# Nanobody substitutions against a phage tail protein

The starting design is a 118-residue nanobody modelled against a phage tail protein from Pseudomonadota. Every structure and outcome here is predicted, and none comes from measurement.

Target: MGERLRIRLMFEWGGGALWCGNEATLARLSVGPVEDKLPLSTTTRARLSEMTGWHDTALNWDYPPDPGPWEASEYKRFDDAANSLLAVIQKELGAEFEVIYEKL

Starting design: ELQLVESGGGLVQAGGSLTVSCAASGFDFPYGLAGWSRQAPGKERELVAYIYYNQLDDYEDTVKGRFTISRDNAKNTLYLQMNSLKPEDTAMYYCARISQDRQQYMYWGQGTQVTVSG

This is the structural model for those sequences.
């Protein structure tokens, strides 16, 4: 077959953590977050939701263009957790999918 | 590269309505933190309205109840419906997006002029 399906692990403000990463995937799964369209365990879905909430604490919600409260060490802790979760997601989705983390 | 193109501006009488739109390149522009800012002559650019993926929205106090932000995910397009327009709403309106990464960089386009007379 042709191109592998690509999924982006990308934590977006206000929600959504898994997104289509190429045209083949977009044609199959459509625009928007795809967590609910993928064969992920309940534990993995819960962790994704938890990490989206954690990422939201990085923004200044009073005025988003202003700097948020995270220091460099918080970004590193988040990226480390995301890379651990990436491995779990890749294993659950199997070889049909390539999952790539978009680092903070 | 994210590209943002605003359109729909024009001249409108006070009390009137206008919708501006923003077309974006890329897969997921209107899902994240996206919104509208404006810059009136001699003033600094200010954030007017923004919307999150979860449909949560927020508005600058002076436009609350008059402006409505929305998005069309299939067309990768963001809208701002402006009702009960006042001369003070006259400005260049910019579509904006704040990146989700550590830089939290604000992207915007060339803008579309809204002029409210009367």
């Amino acid at each position: 077959m042709g191109e592998r399906l690509r999924i982006r692990l990308m934590f977006e403000w206000g929600g959504g953590a898994l997104w289509c990463g190429n045209e083949a995937t977009l044609a199959r799964l459509s625009v928007g977050p795809v967590e609910d369209k993928l064969p992920l365990s309940t534990t993995t879905r819960a962790r994704l939701s938890e990490m989206t909430g954690w990422h939201d604490t990085a923004l200044n919600w009073d005025y988003p263009p202003d700097p948020g409260p995270w220091e460099a060490s918080e970004y590193k802790r988040f990226d480390d957790a995301a890379n651990s979760l990436l491995a779990v997601i890749q294993k659950e989705l199997g070889a049909e999918f390539e999952v790539i983390y978009e680092k903070l | 590269e994210l590209q943002l193109v605003e359109s729909g501006g024009g001249l409108v009488q006070a009390g009137g309505s206008l919708t501006v739109s923003c077309a974006a390149s890329g897969f997921d522009f209107p899902y994240g933190l996206a919104g509208w800012s404006r810059q009136a002559p001699g003033k600094e650019r200010e954030l007017v309205a923004y919307i999150y993926y979860n449909q949560l929205d927020d508005y600058e106090d002076t436009v609350k109840g008059r402006f409505t932000i929305s998005r069309d995910n299939a067309k990768n397009t963001l809208y701002l419906q402006m009702n009960s327009l006042k001369p003070e709403d006259t400005a260049m309106y910019y579509c904006a997006r704040i990146s989700q990464d550590r830089q939290q960089y604000m992207y915007w386009g060339q803008g579309t002029q809204v002029t409210v007379s009367g």

Numbering is sequential along each chain. The binder's CDR1 lies against target W19 and L26 and forms a salt bridge with R8, while CDR2 meets target G15, W61 and P64. CDR3 pairs with target E12, hydrogen-bonds to W13 and reaches the helical residues H55, A58 and Y75.

Each variant is made from the template, the best design so far.

## Y53D

In CDR2, Y53 rests on target G15 and P33. Is binding diminished in the Y53D variant?

Prediction: Yes, greatly. No reliable pose emerges, perhaps because aspartate brings a charge against a nonpolar patch. The template stays.

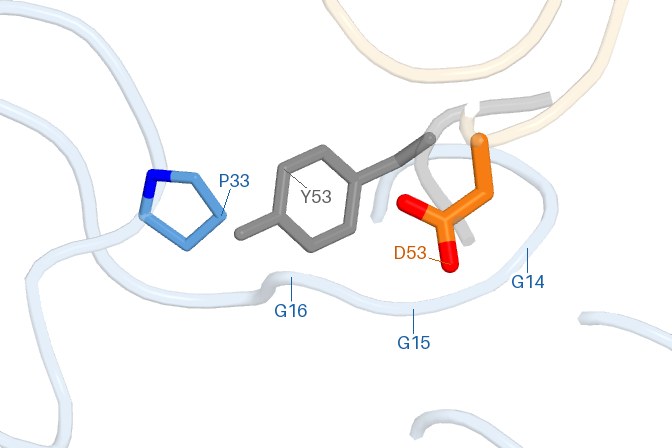
Y53D beside target G14, G15, G16 and P33, with the old side chain gray, the new one orange and target residues blue. Each close-up shows one of several predicted models, with close polar atoms joined by dashes; some don't hold up in repeat predictions, and the text doesn't count them.

## R102W

In CDR3, R102 leans on target A72 and Y75. Would you call R102W a stronger or weaker binder?

Prediction: Much weaker. The binder cannot be placed with confidence, and the rigid indole may not fit where flexible arginine does. Arginine stays.

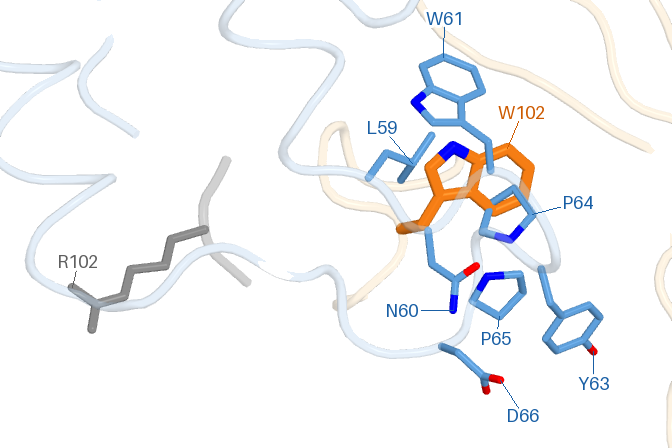
R102W laid onto the earlier design's pose, near target L59, W61 and Y63 to D66.

## Y50N

In CDR2, Y50 contacts target P64. Does Y50N compromise recognition?

Prediction: Yes, severely, and no convincing pose remains. Aromatic rings sit well against proline, a contact that small, polar asparagine probably cannot replace. Tyrosine is kept.

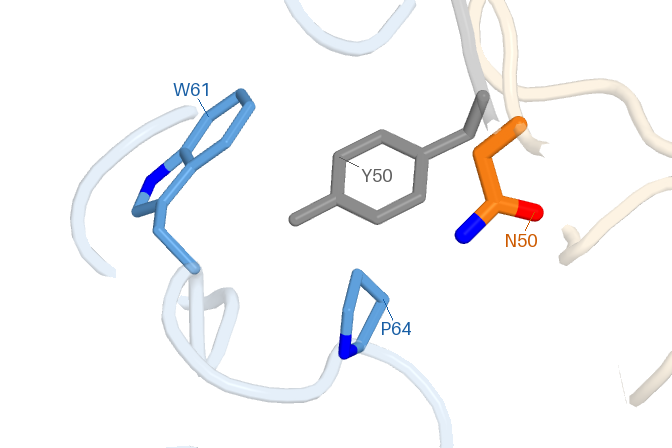
Y50N with target W61 and P64.

## Q100N

In CDR3, Q100 touches target M10, E12 and W13, and its backbone hydrogen-bonds to H55. Should Q100N be considered a downgrade?

Prediction: No, an upgrade, and it becomes the template. N100 keeps the contacts with target M10 and H55 and adds a hydrogen bond to the F11 backbone. Binder I98 gains a backbone bond to target W13, though binder L47 leaves target P65. The shorter side chain seems to position its amide better against this loop.

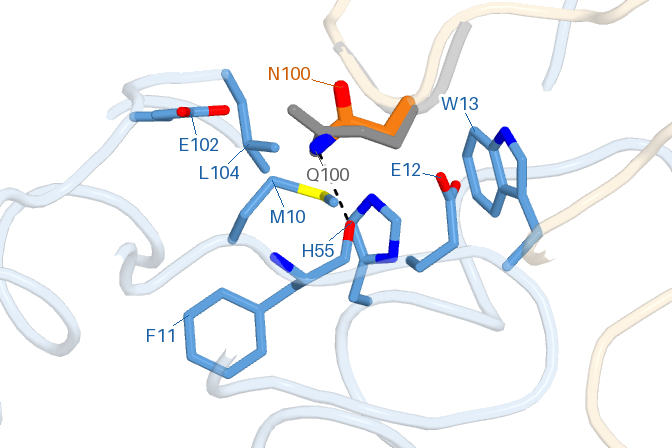
Q100N among target M10 to W13, H55 and L104.

## L33S, Y53V and Y105E

L33 in CDR1 touches target W13 and P64, Y53 in CDR2 meets target G14 and G15, and Y105 in CDR3 has no steady partner. Do L33S, Y53V and Y105E together push affinity up or down?

Prediction: Up, and all three are carried forward. S33 hydrogen-bonds to target E12, while E105 remains free. V53 nestles against target E12, G15 and W19, and the backbones of binder V53 and N54 pair with those of target W13 and G14. Smaller side chains may let the loops approach more closely, but this variant cannot apportion the credit.

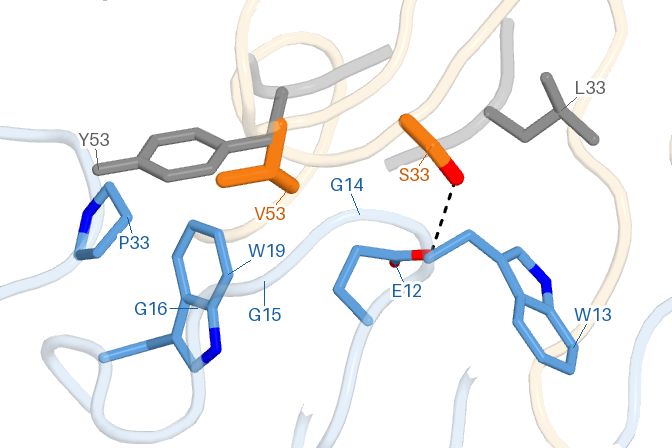
L33S and Y53V with target E12 to G16, W19 and P33.

## Q104I

In CDR3, Q104 hydrogen-bonds to target Y75 and the A58 backbone. Which binds more tightly, Q104I or the template?

Prediction: The template, by far. The variant has no dependable pose, plausibly because isoleucine's side chain can make neither bond.

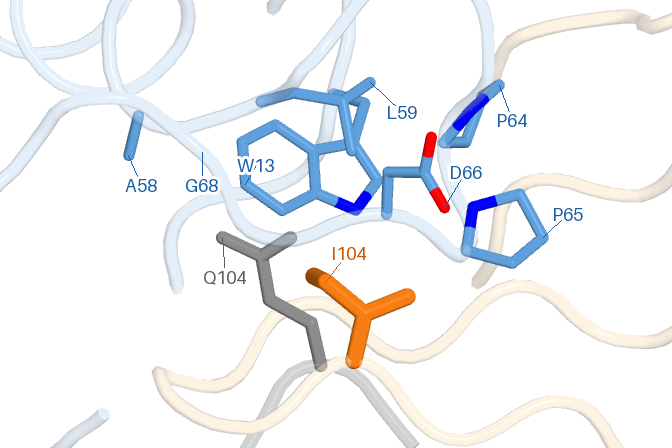
Q104I near target W13, A58, L59 and P64 to D66.

## F27S

In CDR1, F27 covers target G21, N22, E23 and L26. Is binding diminished by F27S?

Prediction: No, it is about the same. Serine makes no lasting contact, which suggests that the ring's patch contributes little. The template keeps F27.

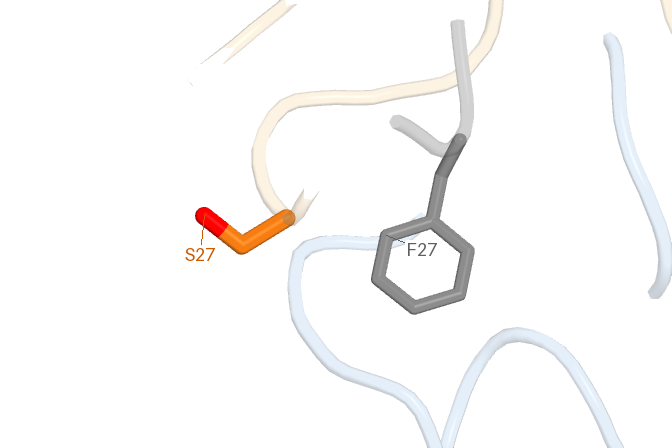
F27S, with the old binder laid onto the new pose and no target residue close enough to draw.

## R102G

Binder R102 still lies against target A72 and Y75. Would R102G make a stronger or weaker binder?

Prediction: Stronger, and it is the new template. G102 forms a backbone-to-backbone hydrogen bond with target G68. Binder D101 gains contact and a backbone bond with target Y75, and binder I98 reaches target P65. Glycine may allow a loop shape that larger residues disfavor, which would also fit the tryptophan result.

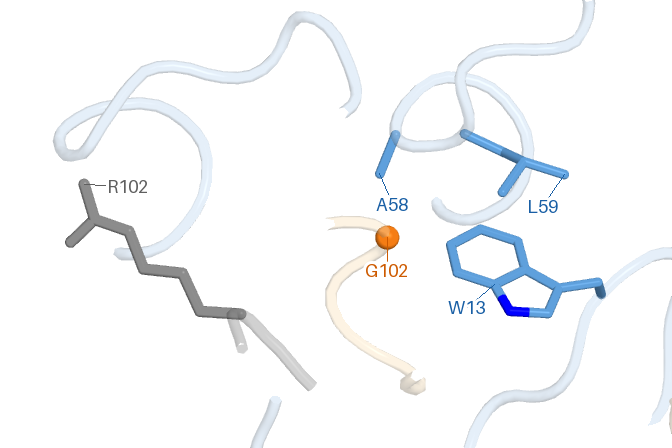
R102G near target W13, A58 and L59, with the old binder laid onto the new pose.

## S99L, D101T and E105R

In CDR3, the backbones of S99 and D101 bond to target W13 and Y75 respectively. D101 also touches target L104, and E105 now meets target P65. Do S99L, D101T and E105R compromise recognition?

Prediction: Yes, badly, so none is kept. L99 retains its bond, but T101 only grazes its partners, R105 has no steady contact, and binder N100 loses its bond to target H55. CDR3 appears loosened, though no single substitution can be blamed.

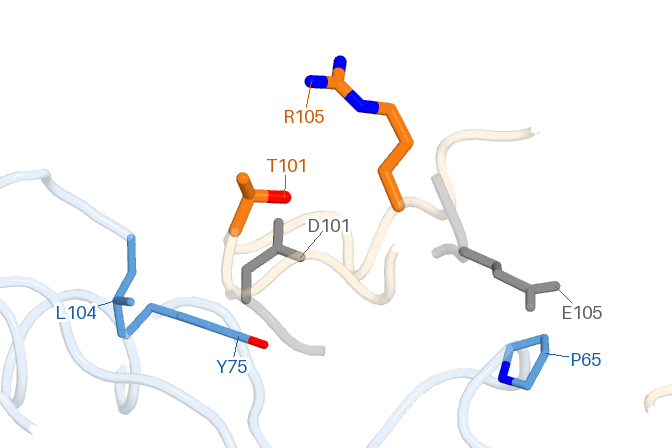
D101T and E105R with target P65, Y75 and L104.

## Y31S, G102I and Q104M

Y31 in CDR1 brushes target W19, V31 and G32. In CDR3, G102 bonds to target G68, and Q104 now just skims target P65. Is the variant with Y31S, G102I and Q104M a downgrade?

Prediction: Yes, a large one, and the template stands. S31 bonds to the target G32 backbone, I102 meets target A72 and Y75, and M104 meets target W13, A58 and L59. However, the bonds from binder 101 and 102 to target Y75 and G68 disappear. Losing glycine is a plausible cause, but it is not isolated here.

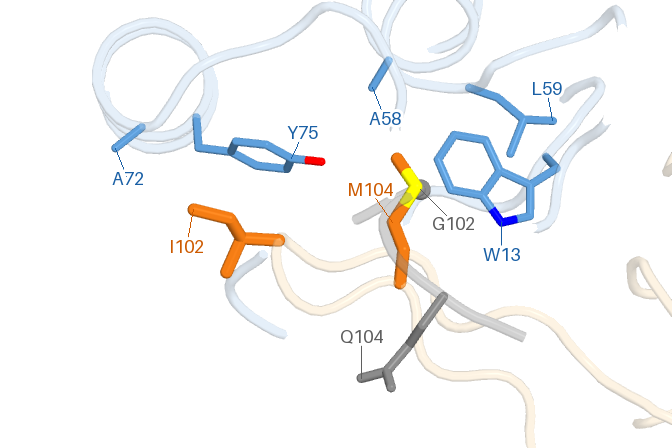
G102I and Q104M with target W13, A58, L59, A72 and Y75, the old binder laid onto the new pose.

## V53H

Binder V53 fits against target E12, G15 and W19 and pairs with the W13 backbone. Does V53H push affinity up or down?

Prediction: Sharply down, so valine stays. Histidine lies on target G14, G15 and P33, much as tyrosine did, without the backbone pairing. Binder S33 also loses its backbone bond to target E12. Taken with the aspartate result, this suggests a site suited to a compact, nonpolar residue.

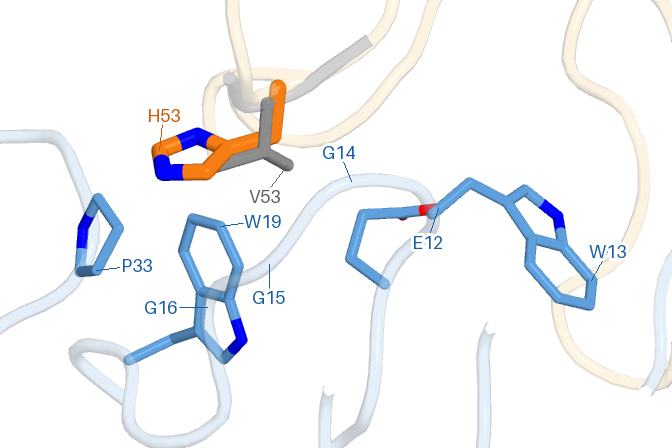
V53H beside target E12 to G16, W19 and P33.

## Y31W

Binder Y31 makes only glancing contact with target W19, V31 and G32. Which binds more tightly, Y31W or the template?

Prediction: Neither; they look equivalent. Tryptophan settles on target V31, apparently too peripheral a contact to matter. Tyrosine remains.

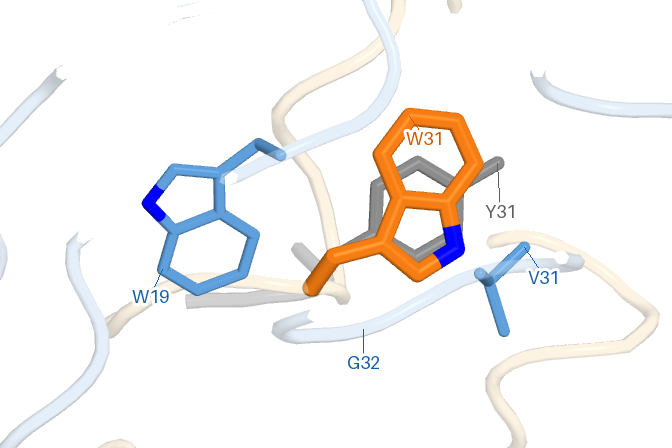
Y31W with target W19, V31 and G32.

## D101W

Binder D101 touches target Y75 and L104, bonding to Y75 through its backbone. Is binding diminished in the D101W variant?

Prediction: Yes, greatly, and aspartate is retained. Tryptophan touches both residues, but the hydrogen bonds from binder 101, 102 and 103 to target Y75 and G68 are lost. Its bulk probably distorts this turn of CDR3.

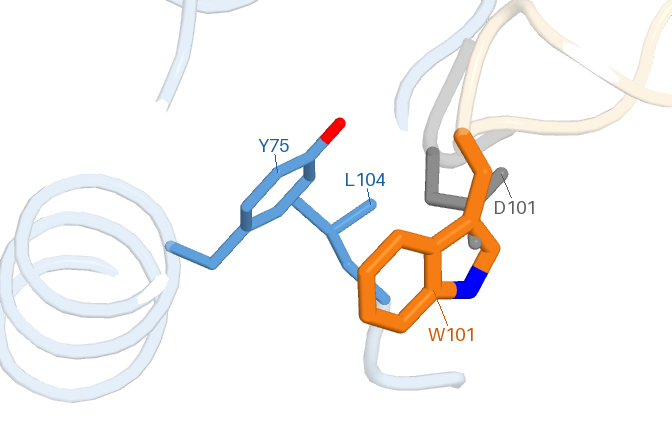
D101W with target Y75 and L104.

## Y52L

In CDR2, Y52 sits against target W13 and W61. Would you call Y52L a stronger or weaker binder?

Prediction: Much weaker, so it is set aside. Leucine reaches both tryptophans and target G14, yet binder S33 and N54 lose hydrogen bonds to target E12 and G14 respectively. The flat ring may set the spacing those bonds need.

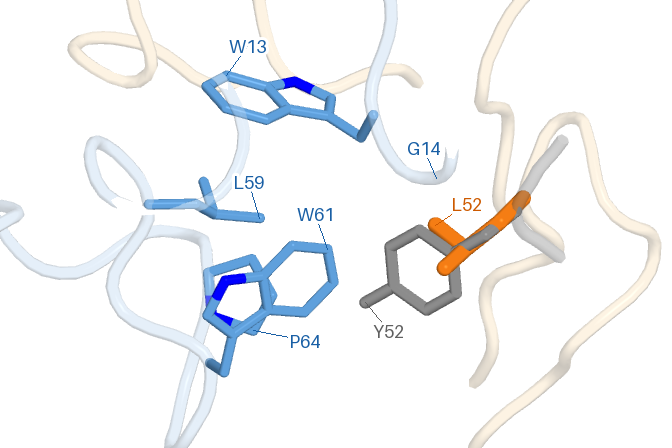
Y52L among target W13, G14, L59, W61 and P64.

## I98F

In CDR3, I98 contacts target W13, L59, P64 and P65, with a backbone bond to W13. Does I98F compromise recognition?

Prediction: Yes, severely. Of those partners, phenylalanine keeps only P65, and binder S33 loses its side-chain bond to target E12. This hydrophobic cluster seems to fit a branched chain better than a broad ring. Isoleucine stays.

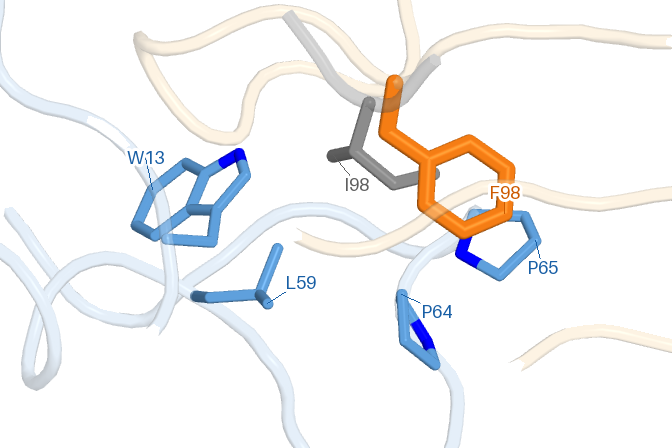
I98F with target W13, L59, P64 and P65.

## Y50N, N100G and D101I

Binder Y50 now only grazes target W13, while the backbones of binder N100 and D101 bond to target H55 and Y75. Is combining Y50N, N100G and D101I a downgrade?

Prediction: Yes, a steep one, and none is adopted. The binder shifts and both bonds vanish. N50 and G100 merely brush target P64 and W13 respectively, and I101 rests on target Y75. Y50N fared poorly alone in an earlier template, but its share here is unknown.

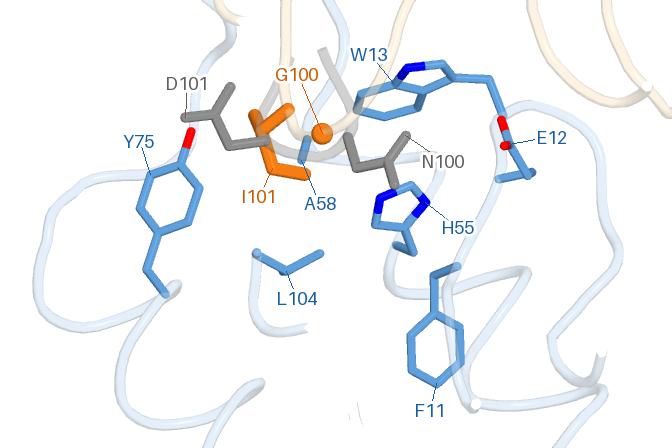
N100G and D101I near target F11 to W13, H55, Y75 and L104.

## S33L

Binder S33 touches target W13 and bonds to E12 through both backbone and side chain. Does restoring leucine with S33L push affinity up or down?

Prediction: Far down, so serine stays. Leucine contacts target W13 and P64 but makes neither bond. Binder N54 loses its pairing with target G14, and binder D28 comes near the like-charged target E102. This reversal isolates serine's value, which probably lies in its small size and hydroxyl group.

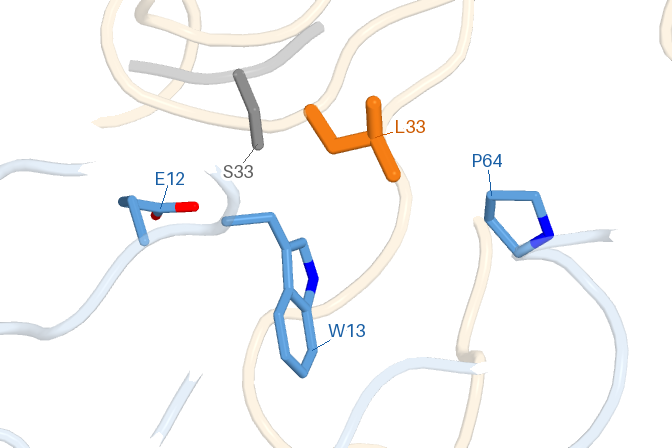
S33L with target E12, W13 and P64.

## F27T

Binder F27 still spans target G21, N22, E23 and L26. Which binds more tightly, F27T or the template?

Prediction: Neither, and the template is unchanged. Like serine, threonine finds no steady partner, again suggesting that this patch is dispensable.

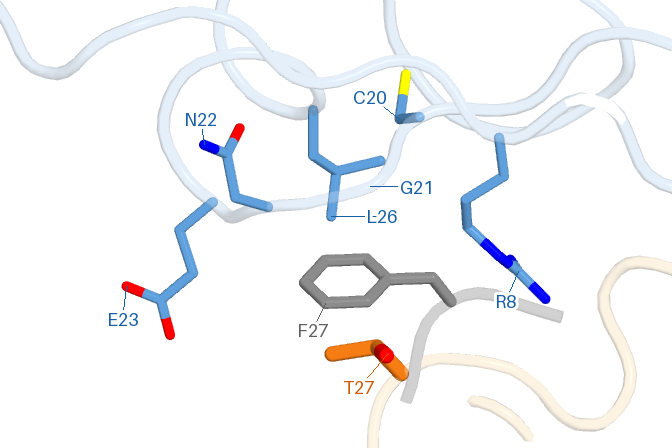
F27T near target R8, C20 to E23 and L26.

## S33K, Y52W and G102L

Binder S33 bonds to target E12, binder Y52 meets target W13 and W61, and binder G102 bonds to target G68. Is binding diminished by S33K, Y52W and G102L together?

Prediction: Yes, greatly, and none is kept. No trustworthy pose emerges, so contacts cannot explain the result. All three side chains grow, which makes crowding a possibility.

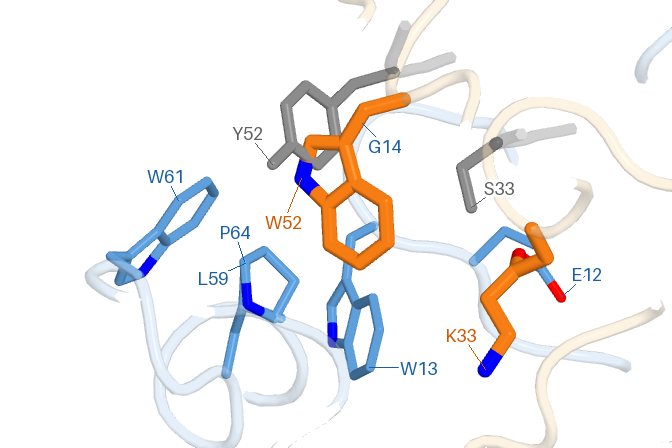
S33K and Y52W among target E12 to G14, L59, W61 and P64.

## What the target wants from a binder

The best design overall is the template established by R102G. It carries L33S, Y53V, Q100N, R102G and Y105E, has a confidently modelled interface, and is predicted to bind far better than the start.

Final design: ELQLVESGGGLVQAGGSLTVSCAASGFDFPYGSAGWSRQAPGKERELVAYIYVNQLDDYEDTVKGRFTISRDNAKNTLYLQMNSLKPEDTAMYYCARISNDGQQEMYWGQGTQVTVSG

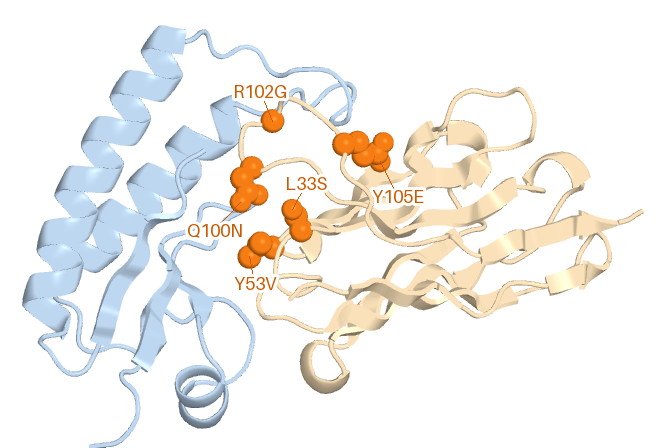
The whole final complex, with the target pale blue, the binder pale orange and side chains that differ from the start as orange spheres.

The predictions favor a binder whose backbone can approach the target's E12 to G14 loop. That means a small hydrogen-bonding serine at binder 33 and a compact, nonpolar valine at 53, with binder R97 supplying a salt bridge to target E12. In CDR3 they favor asparagine at 100, aspartate at 101 and glycine at 102, whose backbones bond to target H55, Y75 and G68.

Around target W13, W61 and P64, shape appears to matter as much as hydrophobicity. The models prefer aromatic tyrosines at binder 50 and 52 and branched isoleucine at 98, along with polar glutamine at 104. Binder 27 tolerates small polar residues and 31 a larger ring, without predicted gain.

The predictions disfavor a charge or ring at binder 53, leucine at 33 or 52, and added bulk at 98, 101 or 102. New side-chain contacts seem a poor trade when they cost backbone hydrogen bonds.